Reading the interface of a minibinder against Rof

The target is the transcriptional antiterminator Rof from Gammaproteobacteria incertae sedis, or possibly one domain of it.

Target sequence: MSDDYTPIDCGLYSRFEVAIMHRCRLRLSWSDVTGTAHIDTVMPLDLETREGSEYLIAESSLGDAIRLRLDLITSFDPVDECIE

Starting design, a 66-residue minibinder: QQQRQEAIEAIKNFFRKLGENIAEEIEKSGLGDEEIDEKLEELEEKIDERMEKHFERFERWLEQQQ

The predicted pose of the binder on its target:
Amino acid sequence: MSDDYTPIDCGLYSRFEVAIMHRCRLRLSWSDVTGTAHIDTVMPLDLETREGSEYLIAESSLGDAIRLRLDLITSFDPVDECIE
Amino acid sequence: QQQRQEAIEAIKNFFRKLGENIAEEIEKSGLGDEEIDEKLEELEEKIDERMEKHFERFERWLEQQQ
Repeated sequence: MSDDYTPIDCGLYSRFEVAIMHRCRLRLSWSDVTGTAHIDTVMPLDLETREGSEYLIAESSLGDAIRLRLDLITSFDPVDECIE
Repeated sequence: QQQRQEAIEAIKNFFRKLGENIAEEIEKSGLGDEEIDEKLEELEEKIDERMEKHFERFERWLEQQQ
């Protein structure tokens, strides 16, 4: 059974690594499977690969742990001061 | 094959520069020497961990592109 996940570009993946290492909050937007857009400011914590899909592990603005599939993230902007 | 090696070196370079930048911030932080040493040790461990995961991710990506 083929996997729906499409790996994101290595450069983009590395930007998540920078944010995680600097503890840089990100304003993320993503689309769920229904096409509904979501926006939240999150603290990125880790990147995880599970069953061939890659996820951003983050703490939501409400303090909840969330897992966001990387290929569904449509944009992100660092909120805190981060190294370029 | 040569493109693969170039990507590997780019990944190493990326994490080396990231670690150097954060280490500089830690050293300029105004913290005491002992706390700086602790943070630098933690940084080194985290950089190694994240770099290894990044290499594993890159290898999986290459396998899926065949």

All structures and binding outcomes described here are computed predictions, not measurements.

What does L18G + K53Q do to the starting design? Binder L18 rests against target V18 and M21, while binder K53 forms a salt bridge with target D46. The candidate ranks worse, and its position on the target is uncertain. Glycine removes a hydrophobic side chain and tends to loosen helices, and glutamine gives up the positive charge, so either could be responsible. The starting design remains the parent, the design on which the next candidate is built.

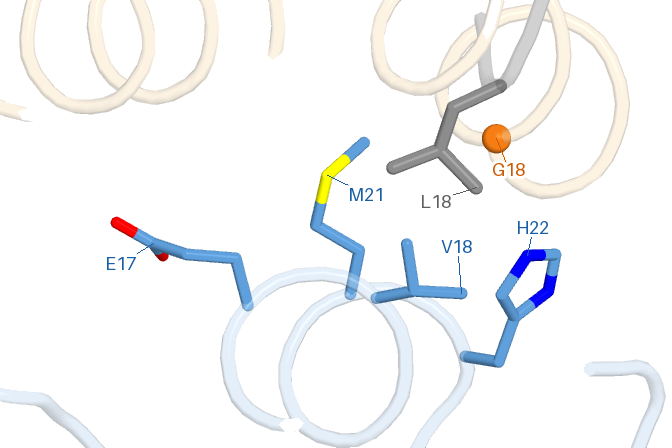
L18G near target V18 and M21, with the old side chain in gray, the new in orange and target residues in blue. Throughout, dashed lines are the polar contacts of just the one model drawn; only those that persist from model to model count as bonds in the text.

How does E25I + I47Y + H54L fare? Binder E25 touches target I83, binder I47 touches target M21, and binder H54 lies against target Y13 while hydrogen bonding to E17. The combination is predicted to be very harmful and is dropped. No reliable binding arrangement emerges. Tyrosine may be too bulky beside target M21, but the three effects cannot be separated.

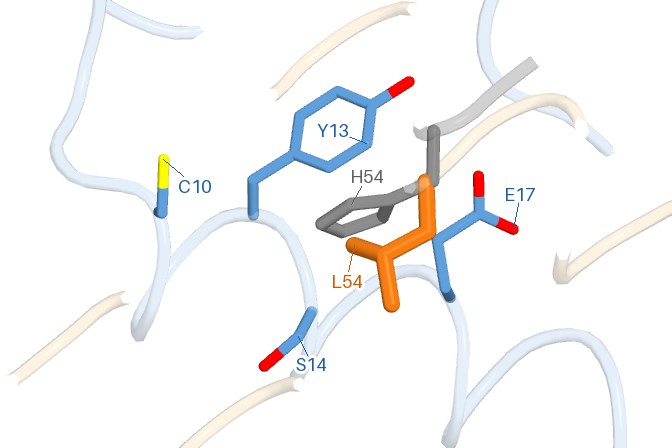
H54L beside target C10, Y13, S14 and E17.

What comes of N21D + E45R + W61M? Binder N21 touches target I83, whereas binder E45 and W61 have no consistent partner on the target. Predicted affinity is higher, and this candidate becomes the parent. Binder D21 and R45 make no lasting target contact, but M61 settles against target P7. A flexible methionine may fit against that proline more easily than a rigid tryptophan, although the charge changes could also contribute.

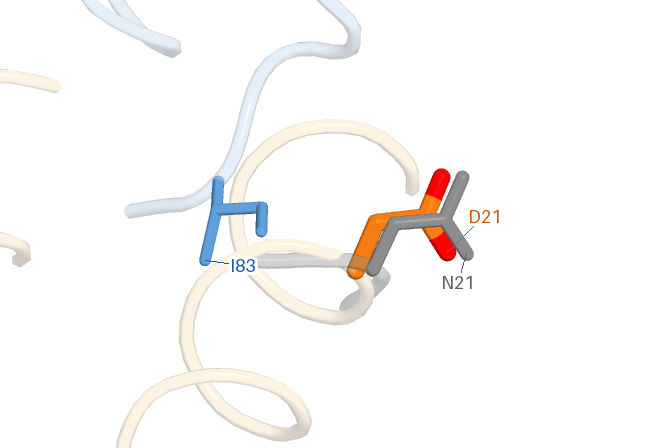
N21D with target I83.

What happens with I22L + R57K? Binder I22 sits against target M21 and H22. Binder R57 hydrogen bonds to the backbone of target I8, lies against Y13 and E54, and forms a salt bridge with E54. The candidate ranks far worse and cannot be placed with confidence, so the parent stays. Lysine keeps the charge but lacks arginine's broad, flat tip, which can serve several partners at once. That is a plausible cause, as is leucine's different branching.

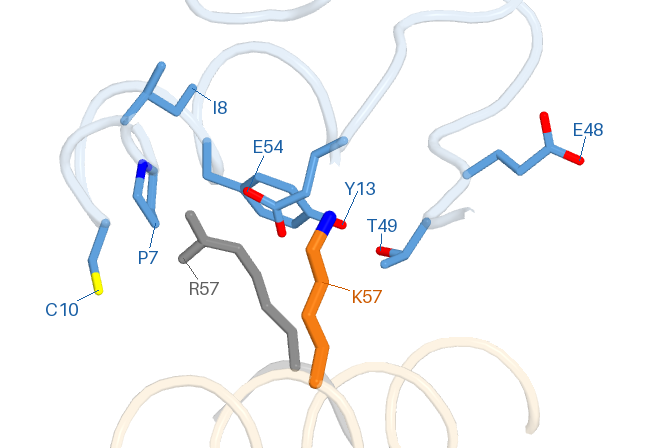
R57K, laid onto the parent's pose, among target I8, Y13 and E54.

What is the effect of F14Y + L18I + I47V? Binder F14 covers target S14, E17 and V18, binder L18 meets target V18 and M21, and binder I47 also meets M21. These replacements are expected to reduce affinity and are not kept. Binder Y14 loses target E17, I18 retains both partners, and the shorter V47 only grazes target M21. Binder F15 now reaches target M21, and binder H54 touches and hydrogen bonds to target S14, but these additions apparently cannot offset a looser fit.

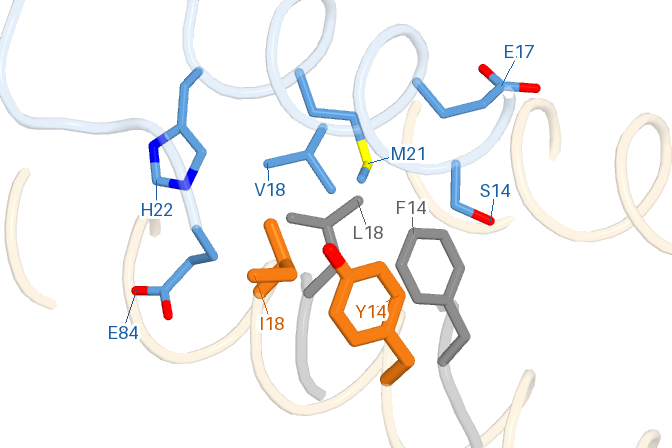
L18I and F14Y facing target S14, E17, V18 and M21.

Where does F14L + L18G + K53Y lead? In the parent, binder F14 and L18 span target S14, E17, V18 and M21, and binder K53 pairs with target D46. Predicted affinity is much lower, with no dependable pose, and the candidate is discarded. Like the earlier L18G candidate, it strips away hydrophobic bulk and a salt bridge together. Shrinking F14 as well may deepen the loss.

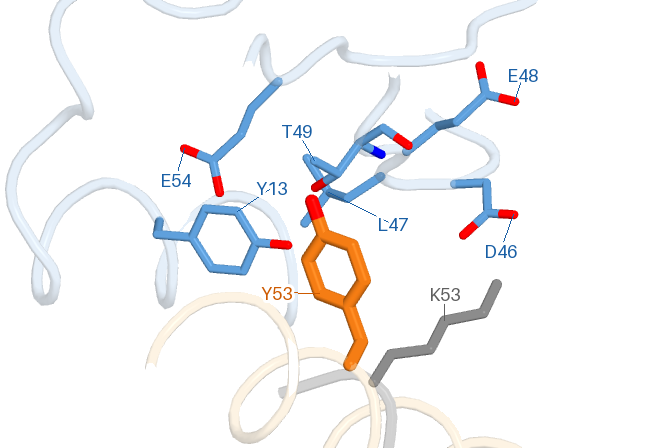
K53Y, overlaid on the parent's pose, near target D46, L47 and E48.

How about F14M + F15M + I22V? Binder F14 contacts target S14, E17 and V18, binder F15 touches target E17 in the starting model, and binder I22 contacts target M21 and H22. The set is predicted to be strongly harmful, leaving the parent unchanged. The complex is too uncertain to read. Trading neighboring aromatic rings for flexible chains may weaken both the binding face and the binder's core, though no replacement is tested alone.

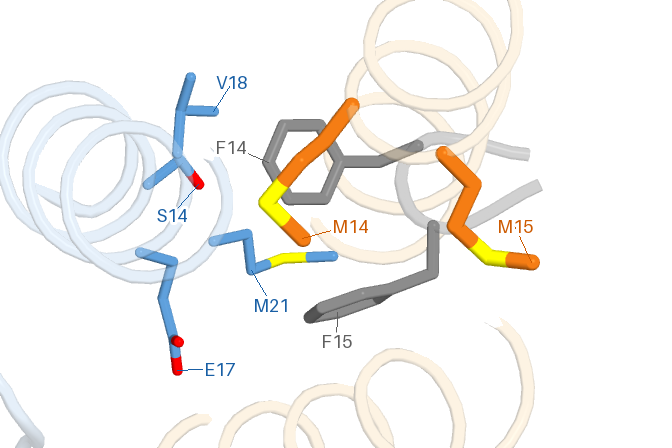
F14M and F15M opposite target S14, E17, V18 and M21.

What does F14Y + K46R + K53R change? Binder F14 lies over target S14, E17 and V18, binder K46 leans on target M21, and binder K53 pairs with target D46. This candidate ranks far worse and is set aside. Binder R53 keeps the salt bridge, while binder L18 gains target H22 and binder H54 gains target S14. However, Y14 again loses target E17, and binder R46, still touching target M21, comes close to positively charged target R23. Repulsion there and a poorer fit for tyrosine are the likely costs.

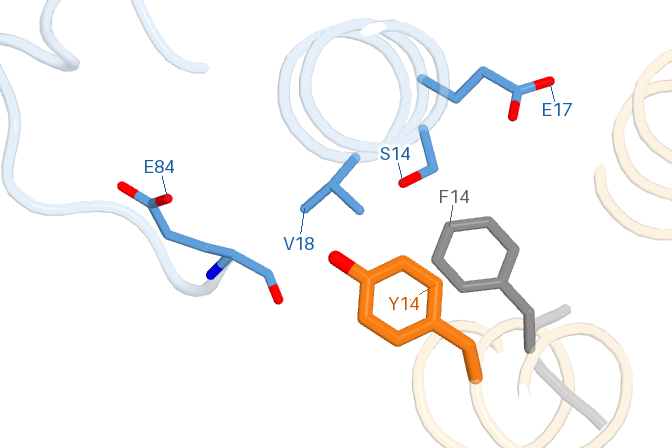
F14Y near target S14, E17, V18 and E84.

What if lysine and arginine trade places, in K53R + R57K? Binder K53 pairs with target D46, and binder R57 ties together target I8, Y13 and E54. The exchange is expected to reduce affinity sharply and is not carried forward. No trustworthy pose is found, even though net charge is unchanged. Since R53 has already been modelled with its salt bridge intact, suspicion falls on R57K, which also appeared in an earlier candidate that could not be placed.

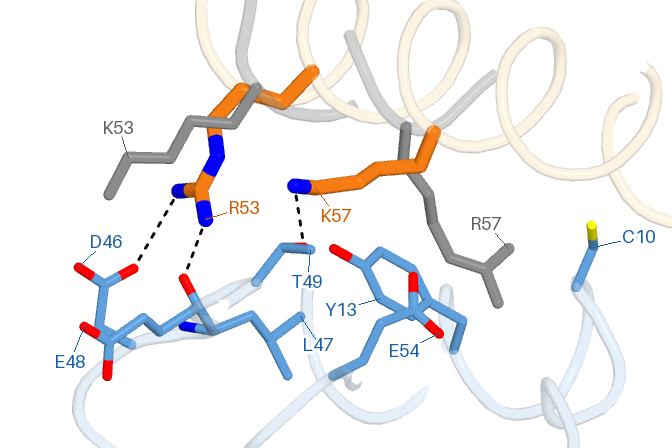
R57K and K53R alongside target Y13, D46, L47 and E54.

How does R50L + M61F compare with the parent? Binder R50 forms salt bridges with target E17 and D46 and lies along I20 and M21, while binder M61 touches target P7. Predicted affinity is far lower, so the parent stands. The binder's placement becomes unclear. Leucine could supply hydrophobic contact but cannot pair with either acid, which probably matters, and a rigid ring at binder position 61 may add to the problem.

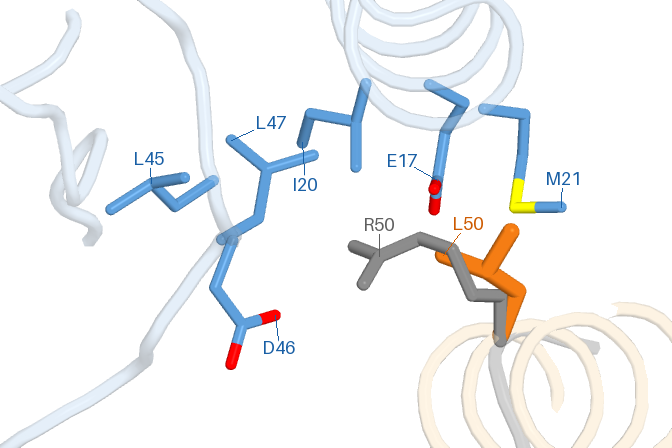
R50L, superimposed on the parent's pose, among target E17, I20, M21 and D46.

What follows from F14Q + I22H + R57L? Binder F14 meets target S14, E17 and V18, binder I22 meets target M21 and H22, and binder R57 engages target I8, Y13 and E54. The candidate ranks much worse, has no convincing docked arrangement and is dropped. Two hydrophobic side chains become polar, while leucine cannot make arginine's hydrogen bond or salt bridge. Any of these mismatches could explain the result.

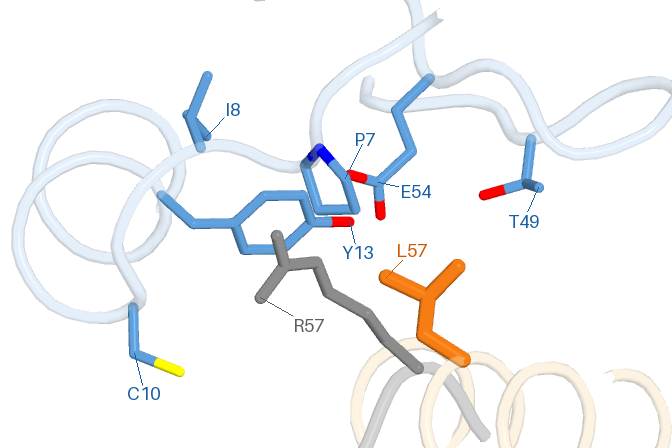
R57L, placed on the parent's pose, near target I8, Y13 and E54.

What does K46E + H54M bring? Binder K46 touches target M21, and binder H54 contacts target Y13 and hydrogen bonds to E17. The pair is predicted to be helpful and gives the new parent. Binder E46 still touches target M21, and binder M54 lies against target Y13 and E17 without the hydrogen bond. Glutamate probably suits nearby target R23 better than a positive charge does, and methionine may mold well to the tyrosine ring. Their shares of the gain are unknown.

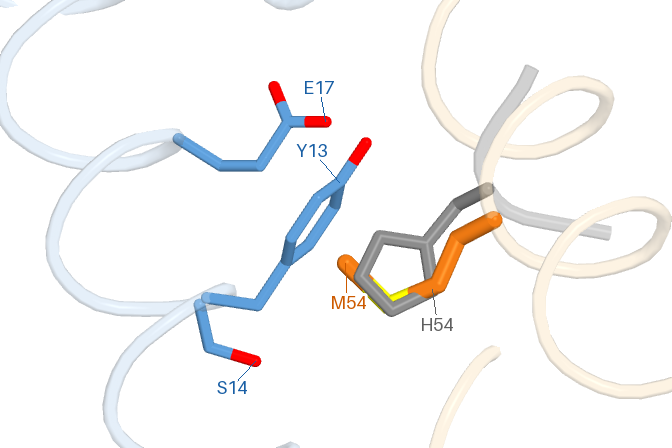
H54M next to target Y13, S14 and E17.

Does E35V + F58A make a difference? Neither binder E35 nor F58 has a persistent contact with the target. The replacements are predicted to be harmless, ranking about level with the parent, which is retained. Binder V35 and A58 also stay clear of the target, and binder R50 picks up a contact with target I20. These positions seem to contribute little to the modelled interface.

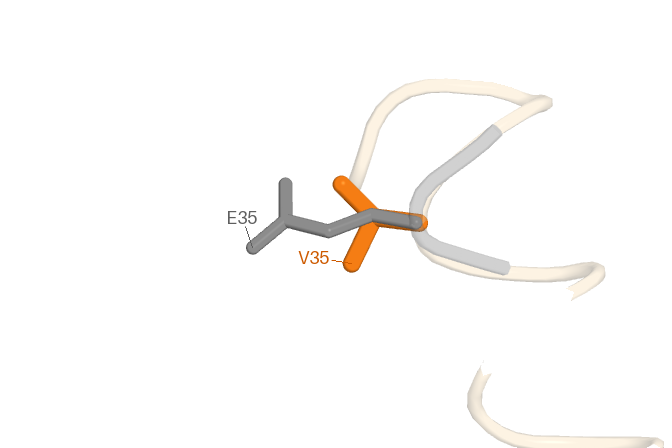
E35V, with no target residue close enough to be drawn.

What results from M54N + M61W? Binder M54 rests on target Y13 and E17, and binder M61 on target P7. Predicted affinity is lower, and both methionines stay. Binder N54 hydrogen bonds to target E17 but leaves Y13, and binder W61 loses target P7. Binder F15 gains target E17, while binder R60 loses a salt bridge with target E54. The new hydrogen bond seems insufficient to pay for the lost contacts.

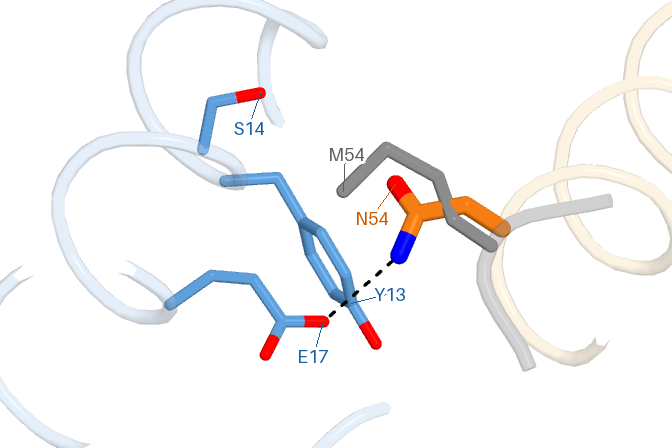
M54N near target Y13, S14 and E17.

How does the design respond to I22V + E27R? Binder I22 contacts target M21 and H22, while binder E27 has no regular target partner. The candidate ranks better and takes over as the parent. Binder V22 keeps both contacts, R27 adds none, and binder F15 gains target E17. The contacts do not clearly explain the improvement. Valine may allow a closer fit, or the added positive charge may suit this acidic target. Valine's acceptance here also points toward the phenylalanine replacements as the trouble in F14M + F15M + I22V.

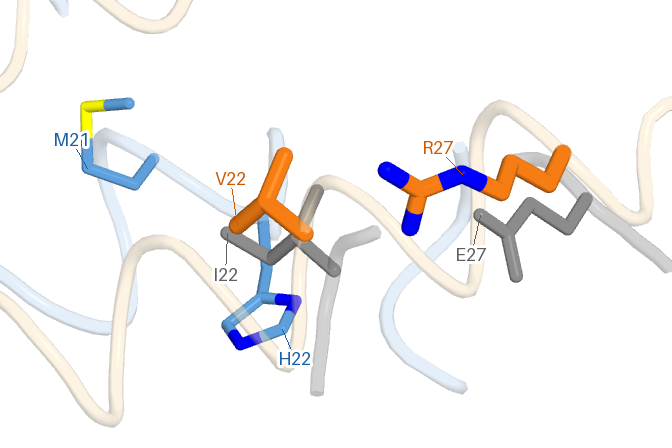
I22V and E27R with target M21 and H22.

What about L18Y + E25T? Binder L18 sits against target V18 and M21, and binder E25 now hydrogen bonds to target H22. This pair is expected to reduce affinity greatly and is not adopted. The pose is left unresolved. Tyrosine may crowd a space that suits leucine, and threonine may be too short to reach the histidine.

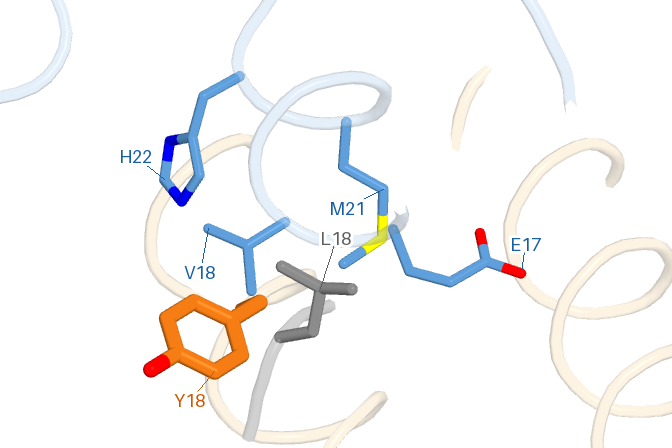
L18Y facing target E17, V18, M21 and H22.

What does Q1S + K53R do? Binder Q1, at the start of the chain, makes no sustained target contact. Binder K53 pairs with target D46 and hydrogen bonds to the backbone of target L47. Predicted affinity is higher, and both replacements are kept. Binder S1 stays off the target, and R53 preserves both interactions. Binder E46 loses a salt bridge with target R23, and binder R50 loses its close packing against target E17 and a hydrogen bond to the L45 backbone. Arginine may offer better geometry at position 53, but the contacts do not account for the gain. The earlier poor candidates containing K53R probably suffered from its companions.

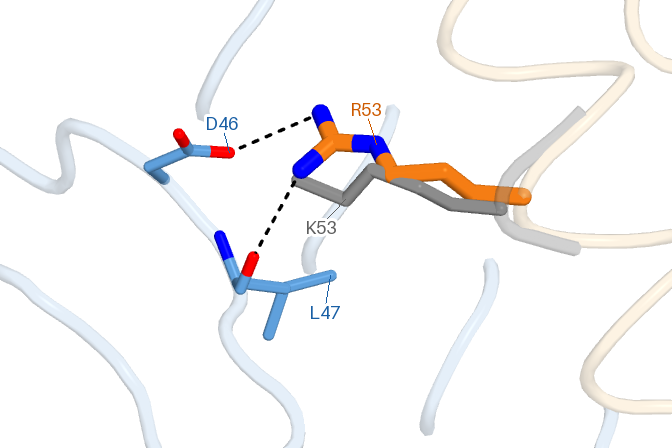
K53R beside target D46 and L47.

That candidate is the best overall. It carries Q1S + N21D + I22V + E27R + E45R + K46E + K53R + H54M + W61M, ranks far better than the starting design and has a confidently predicted interface.

Final sequence: SQQRQEAIEAIKNFFRKLGEDVAEEIRKSGLGDEEIDEKLEELEREIDERMERMFERFERMLEQQQ

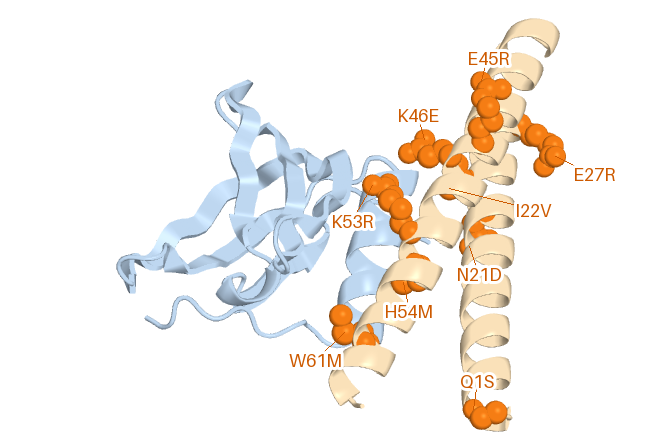
The final complex, with the target in pale blue, the binder in pale orange and side chains that differ from the start as orange spheres.

So what does Rof want from a binder? Against the target helix bearing S14, V18, M21 and H22, the predictions favor closely fitted hydrophobic side chains: binder F14, F15 and L18, valine or isoleucine at 22, and I47. Binder E25 adds a hydrogen bond to target H22. Methionines are favored at binder positions 54 and 61, against target Y13 and P7.

For the target's acids, the predictions favor arginines along the binder's second helix. Binder R50 bridges target E17 and D46, R53 engages target D46 and the L47 backbone, R57 joins target I8, Y13 and E54, and R60 reaches target T49 and E54. Binder position 46, near target R23, appears to prefer glutamate.

Every candidate combines replacements, so these preferences remain inferences. The predictions argue against replacing binder R50 or R57, even with lysine at 57, and against altering F14 or L18. They also disfavor a positive charge at binder position 46, an aromatic ring at 61, and a short polar residue at 54 that gives up target Y13.